# Nanobody substitutions against a Streptomyces DUF4232 domain-containing protein

Target sequence: MAIEAGSVCTSLTDRRYEVSCGTTAFGDIRYNCTAGQRVRCPRTAAVTLRNVGRIPMAVIVVSGVREGDRRFAPPTALAPGSTVTLRPRPEGGYFFDILVRSVKPGHGVVKVLAVR

Starting nanobody (both chains are numbered sequentially, without antibody-specific numbering): EVQLVESGGGLVQPGGSLRLSCAASGRTSSTGVMAWFRQAPGQEREFVAGIIWSIDYPLYADSVRGRFTNSRDNSKNTLYLQMNSLRAEDTAVYYCAAVGFGFFNLKNLLSRVAYWGQGTLVTVSS

A model of the two together, with the target as the first chain:
């Protein structure tokens, strides 16, 4: 399932684990590329999220310089009502996934506003 | 287990209104979204409207936006669908559905339904 504007990621967490928002396949959060593909797979450059819920959330970019080398960025805080634009590290690298977790007990709700 | 019981279906003239109810019981704390789907003869079930329960956030299919309104009564664990300006095309069995937490968009919500109600028939006919 490809992440797109309008996608929603919901969780009931106690701050202990993350929920993946939009992983589709090898090498990119959006593009479903088959391993061994000869044509270069497009890459997602950025994802913009809004916390539309009532509790603070943490978001974690999963990215890397090569296929399969998944690195987890430090958590970025996302307060209720706030918006953030996430990018791979390094810029231009693979954008593998976004993980979200609640910072407090309760239901987390994050909405995807844009994907580039 | 979550149990869902719909009510409020019936026969109504075009342009008329109906209000559907869905009472939820059981282990409702695991429900992230409560939704209405409908199925006309020979068609697949289609999403109509829903609510992200914890924040009372409404979701609507384009075909019903502006005519149908979701609401909830949290104290009764009940989802409502106010249907106005009804058309013949709205004739269907309407199902209440409970969806867990996770990642979704409206295109894949049907495949994520964990519990269904029995359905209530809405007929729009002159």
């Amino acid at each position: 399932m490809a992440i797109e504007a309008g996608s929603v990621c919901t969780s009931l967490t106690d701050r202990r684990y993350e929920v993946s928002c939009g992983t589709t396949a090898f090498g990119d959060i959006r593009y479903n590329c088959t391993a061994g593909q000869r044509v270069r797979c497009p890459r997602t450059a950025a994802v913009t999220l809004r916390n539309v819920g009532r509790i603070p959330m943490a978001v974690i970019v999963v990215s890397g310089v090569r296929e399969g080398d998944r690195r987890f960025a430090p958590p970025t805080a996302l307060a209720p009502g706030s918006t953030v634009t996430l990018r791979p590290r390094p810029e231009g690298g693979y954008f593998f996934d976004i993980l979200v977790r609640s910072v407090k007990p309760g239901h987390g709700v994050v909405k995807v506003l844009a994907v580039r | 287990e979550v149990q869902l019981v719909e009510s409020g279906g019936g026969l109504v003239q075009p342009g008329g209104s109906l209000r559907l109810s869905c009472a939820a019981s059981g282990r409702t704390s695991s429900t992230g979204v409560m939704a209405w789907f409908r199925q006309a003869p020979g068609q697949e079930r289609e999403f109509v409207a829903g609510i992200i329960w914890s924040i009372d956030y409404p979701l609507y299919a384009d075909s019903v936006r502006g005519r149908f309104t979701n609401s909830r009564d949290n104290s009764k664990n009940t989802l409502y669908l106010q249907m106005n300006s009804l058309r013949a095309e709205d004739t269907a069995v309407y199902y209440c559905a409970a969806v867990g937490f996770g990642f979704f968009n409206l295109k894949n919500l049907l495949s994520r339904v964990a519990y269904w109600g029995q359905g209530t028939l809405v007929t729009v006919s002159s």

All structures and binding outcomes described here come from computation rather than experiment.

## CDR3 aromatic residues

F104Q ranks lower than the starting nanobody, which serves as the baseline. In CDR3, F104 lies against target V8, and their backbones are hydrogen bonded. With glutamine, the complex cannot be modelled reliably. Any residue at 104 could in principle keep that backbone bond, so the loss probably involves the phenyl ring's nonpolar contact with the valine.

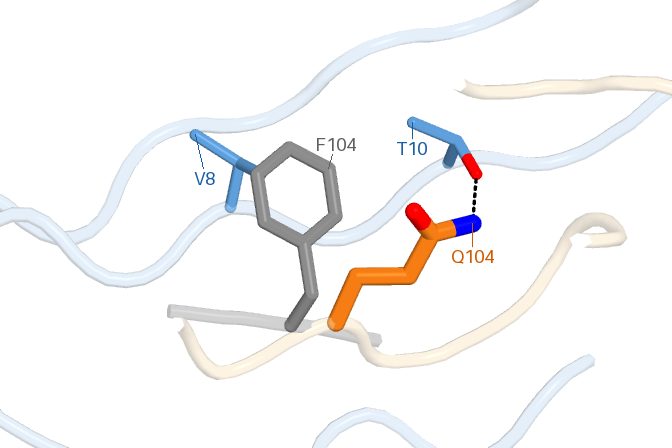
F104Q near target V8 and T10, with the old side chain in gray, the new one in orange and target residues in blue. Dashes in these pictures mark polar contacts in a single prediction; the text goes by what most predictions agree on, which may be fewer bonds.

With F101Q/N105D, predicted binding is weaker. Binder F101 covers target T10, S11, L12 and H107, while N105 only grazes target M1, A2, E4 and S7. This design has no dependable bound structure. Losing a hydrophobic ring or placing an acid near target E4 could each be responsible.

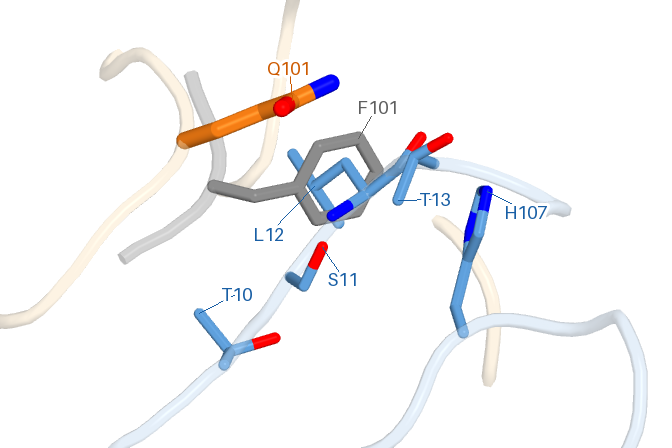
F101Q beside target T10, S11, L12 and H107.

## CDR1

S29Y/G32A increases predicted affinity and becomes the baseline. Binder S29 only brushes target H107, whereas Y29 also reaches lightly to target L12. Binder G32 has no consistent contact, and A32 just meets target T10. The larger side chains may fill out the edge of the interface, although the contacts are faint and neither substitution can be credited alone.

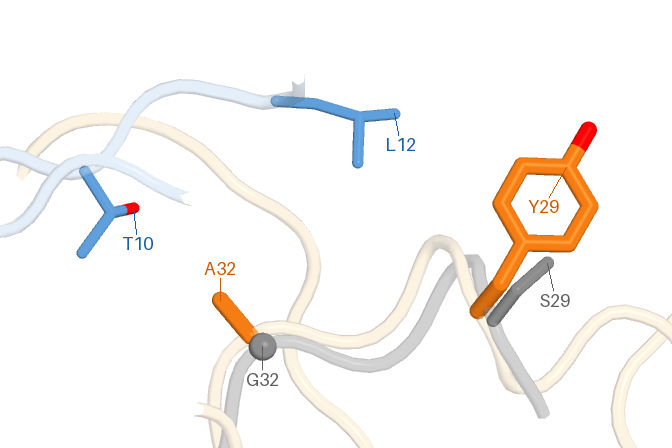
S29Y/G32A with target T10 and L12.

## CDR3 along the target strand

F101Y/F103I lowers predicted affinity. Y101 keeps the contacts of F101 and adds a hydrogen bond to target H107. Binder F103 spans target M1, I3, S7, V8, C9, C21 and G22; I103 gives up M1, V8 and G22 and picks up T23. Elsewhere, binder A32 settles against target T10, but binder Y57 loses its hydrogen bond to target K111 and binder N105 leaves target S7. Reduced coverage at 103 is a plausible cause, though the pair does not isolate it.

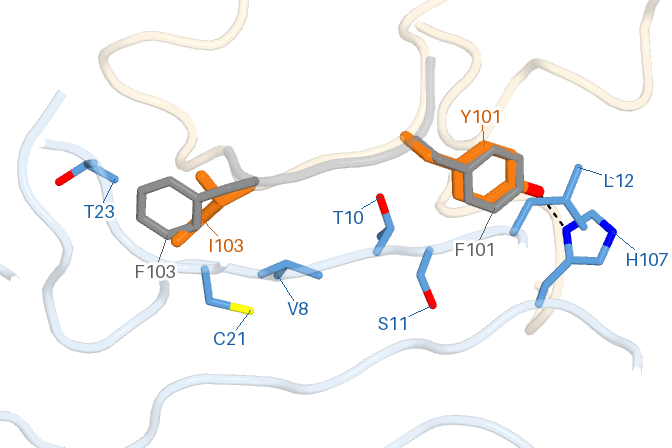
F101Y/F103I among target V8, T10, L12, C21, T23 and H107.

F101K ranks far lower. The ring against target T10, S11, L12 and H107 gives way to a flexible, charged side chain, and no convincing binding mode emerges. This patch has no acidic residue to pair with lysine, so burying the charge is probably costly.

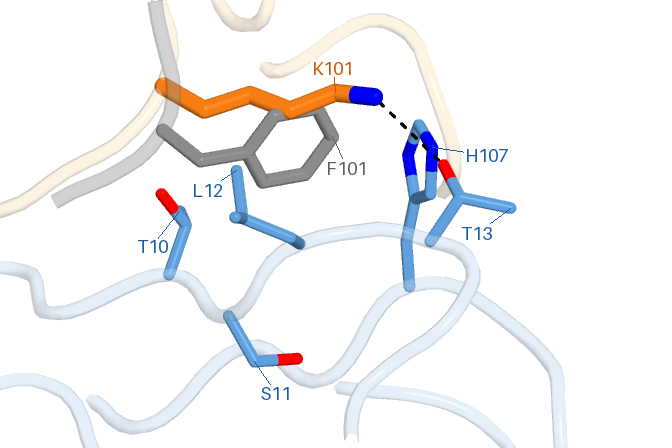
F101K near target T10, S11, L12 and H107.

For G102Y, predicted binding is much weaker. The backbone of binder G102 hydrogen bonds to target T10, including a link between the two main chains. The tyrosine design cannot be placed on the target with confidence. A large ring may leave the backbones unable to approach so closely.

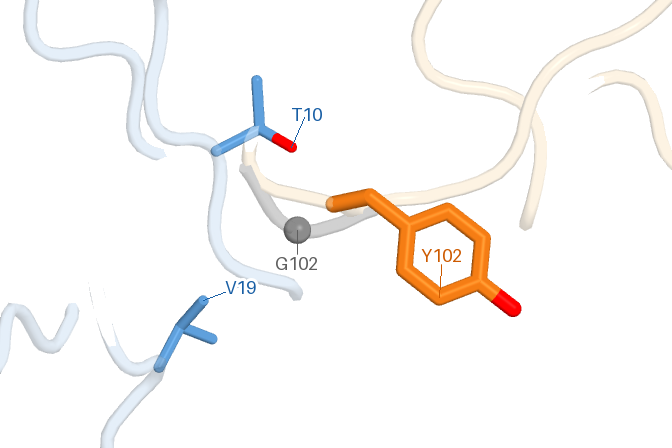
G102Y with target T10 and V19.

## CDR2 hydrophobic residues

I55L decreases predicted affinity. In CDR2, I55 nestles against target V52, G53, R54 and V109, and leucine keeps all of these except R54. Both side chains are hydrophobic and equal in size, which suggests that shape matters: isoleucine branches closer to the backbone and may fit this surface better.

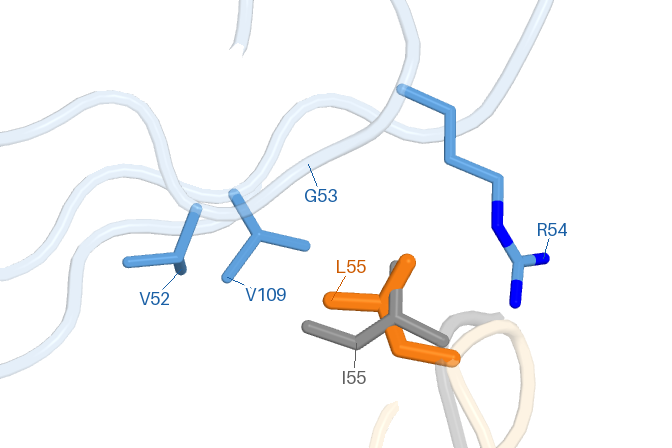
I55L against target V52, G53, R54 and V109.

Predicted affinity is far lower with I55E, and its bound arrangement is uncertain. Although target R54 offers a nearby positive charge, the rest of the isoleucine's site, target V52, G53 and V109, is nonpolar. Stripping water from a carboxylate there probably costs more than any attraction to the arginine returns.

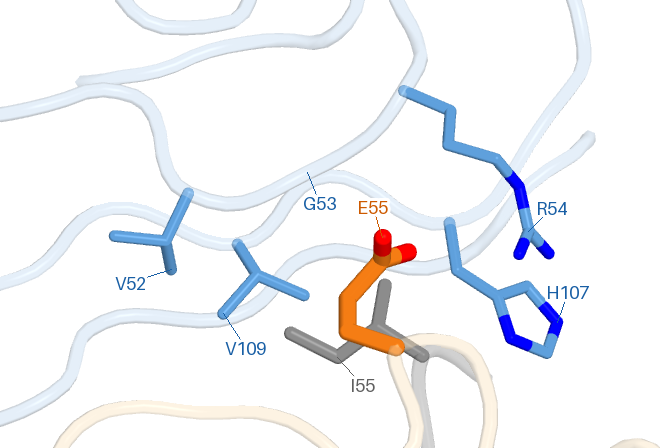
I55E near target V52, G53, R54 and V109.

I52Q ranks far below the baseline. Binder I52 bridges target V8 and V109, and the glutamine design yields no trustworthy complex. The valine side chains offer an amide no hydrogen-bonding partner, so this position appears to need a hydrocarbon side chain.

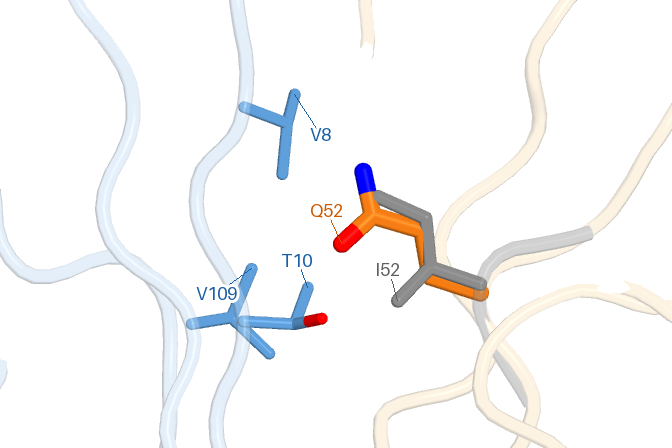
I52Q beside target V8, T10 and V109.

## CDR3 side-chain shape

F103L/F104Y makes predicted binding much weaker. The design shrinks the ring that reaches from target M1 to C21 and G22 into a leucine, and adds a hydroxyl to the ring beside target V8. No reliable structure results. Both substitutions are chemically conservative, which suggests that at least one of these sites demands a close fit.

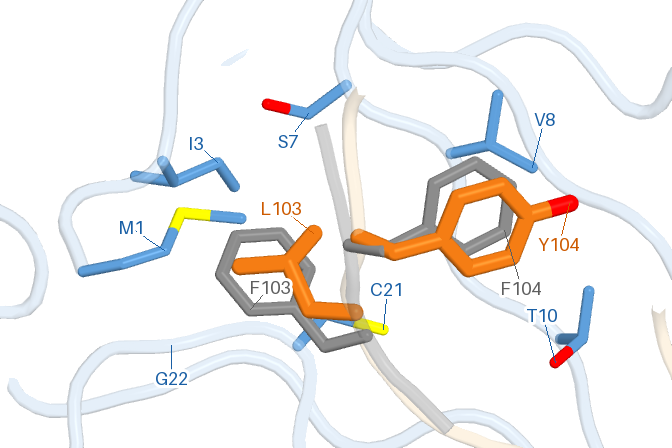
F103L/F104Y among target M1, I3, S7, V8, C21 and G22.

F101I ranks higher and joins S29Y/G32A in the baseline. Isoleucine retains target T10, S11 and L12 but no longer touches H107. Binder Y29 now rests against target L12 and forms a backbone-mediated hydrogen bond with H107, while binder A32 sits firmly against target T10. Unlike lysine, isoleucine keeps the site nonpolar, and its smaller size may let CDR1 move in.

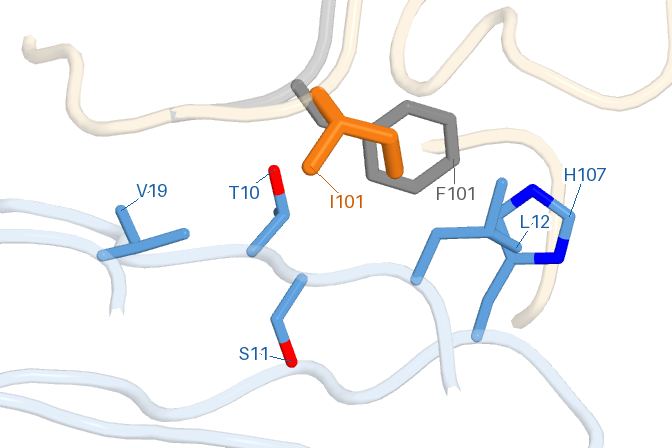
F101I with target T10, S11, L12 and H107.

## The CDR2 edge

Predicted affinity increases with Y57S, which is carried forward. Binder Y57 hydrogen bonds to target K111, whereas S57 makes no lasting contact with the target. The contacts do not explain the gain. An exposed hydrogen bond competes with water, however, and may contribute little in the first place.

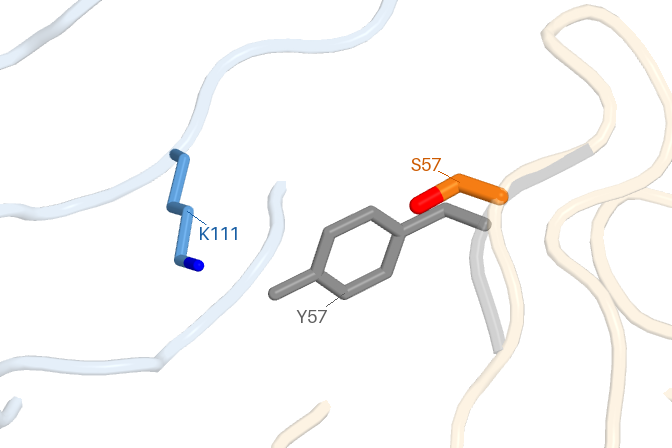
Y57S near target K111.

## CDR1 and the CDR3 core

Y29R/F104D sharply decreases predicted affinity. The design replaces the CDR1 ring that lies on target L12 and H107 and the CDR3 ring that lies on target V8, and its placement is unresolved. Both substitutions put charge against nonpolar surface, so either could be at fault. The result is consistent with F104Q, where a polar replacement alone ranks lower.

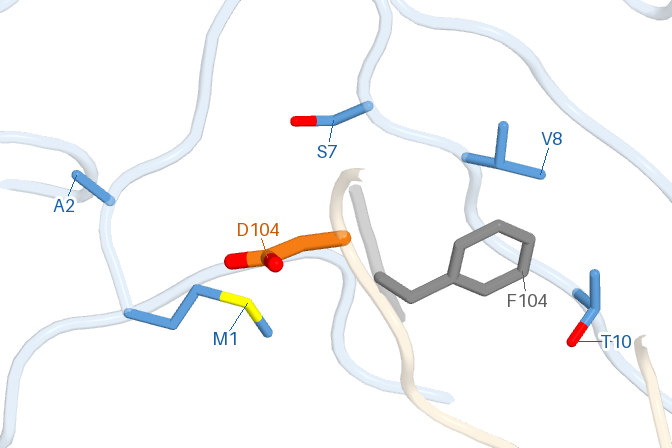
F104D, overlaid on the earlier design's pose, with target M1, A2, S7, V8 and T10.

F103I on its own ranks far lower. Isoleucine still meets target I3, S7, C9 and C21 but loses M1 and G22. Hydrophobicity alone therefore seems insufficient, and the broad phenyl ring is probably needed to span this site. That reading also fits the earlier paired designs containing I103 or L103.

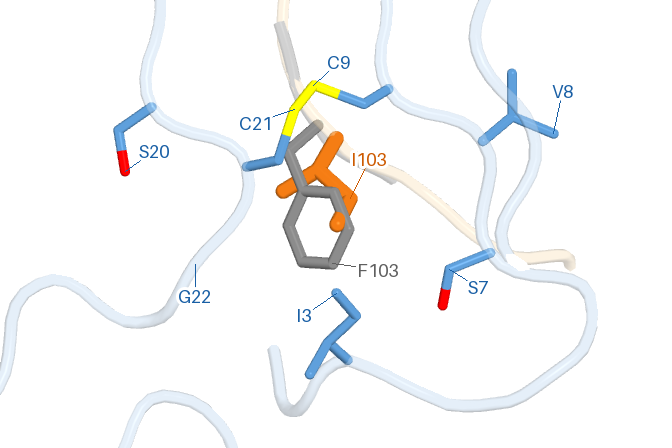
F103I among target I3, S7, C9, C21 and G22.

With G102I, predicted affinity drops steeply. No well-defined complex remains in which to assess the backbone hydrogen bonds to target T10. As with tyrosine, the likely difficulty is fitting a side chain where glycine lets the two chains lie close together.

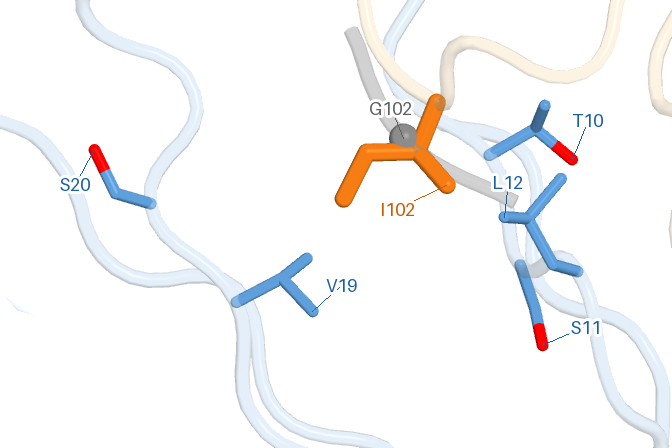
G102I near target T10, S11, L12 and V19.

## CDR2 near the target loops

S54L gives much weaker predicted binding. Binder S54 touches target H107 and forms a backbone-mediated hydrogen bond with target R54. Leucine keeps H107 and adds target T10 and V109, but the hydrogen bond disappears and binder I52 loses both target V8 and V109. The extra bulk appears to displace a neighbor whose contacts matter more.

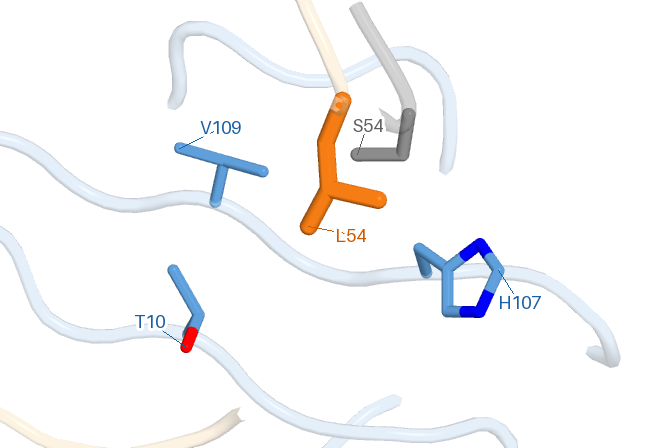
S54L against target T10, H107 and V109.

## The CDR3 backbone

G102S ranks far lower than the baseline. Serine preserves the backbone hydrogen bonds that glycine makes with target T10, so the contacts do not account for the decline. Together with the tyrosine and isoleucine designs, it suggests that even a small side chain crowds the site or disfavors a backbone shape open to glycine.

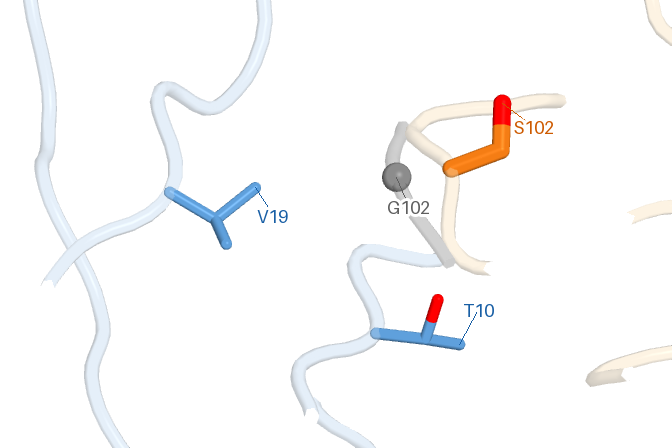
G102S with target T10 and V19.

## The complete interface

The best design carries S29Y/G32A/Y57S/F101I. It ranks far higher than the starting nanobody, and its modelled interface is moderately confident.

Final nanobody: EVQLVESGGGLVQPGGSLRLSCAASGRTYSTAVMAWFRQAPGQEREFVAGIIWSIDSPLYADSVRGRFTNSRDNSKNTLYLQMNSLRAEDTAVYYCAAVGIGFFNLKNLLSRVAYWGQGTLVTVSS

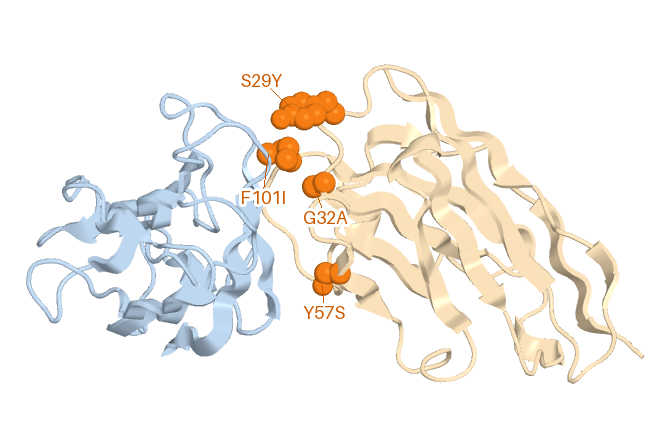
The whole final complex, with the target in pale blue, the binder in pale orange and side chains that differ from the start as orange spheres.

The predictions favor a binder that pairs its CDR3 backbone with the target strand at V8 and T10 and surrounds that pairing with well-fitted nonpolar side chains. Glycine is preferred at binder 102, phenylalanine at 103 to span target M1, I3, S7, C9, C21 and G22, and phenylalanine at 104 against target V8. At 101, compact isoleucine suits target T10, S11 and L12, with binder Y29 and A32, tested as a pair, completing that edge.

In CDR2, the predictions favor isoleucine at 52 between target V8 and V109, isoleucine at 55 against target V52, G53 and V109, and a small serine at 54. Serine is also preferred at 57, where the hydrogen bond to target K111 is dispensable. Binder K107 forms a salt bridge with target E4, and framework R72 sits near the like-charged target R54, but neither binder position is varied, so their contributions are unknown.

The substitutions to avoid, by these predictions, are polar or charged residues at binder 52, 55 and 104, a charge at 101, any side chain at 102, a smaller aliphatic residue at 103, and added bulk at 54.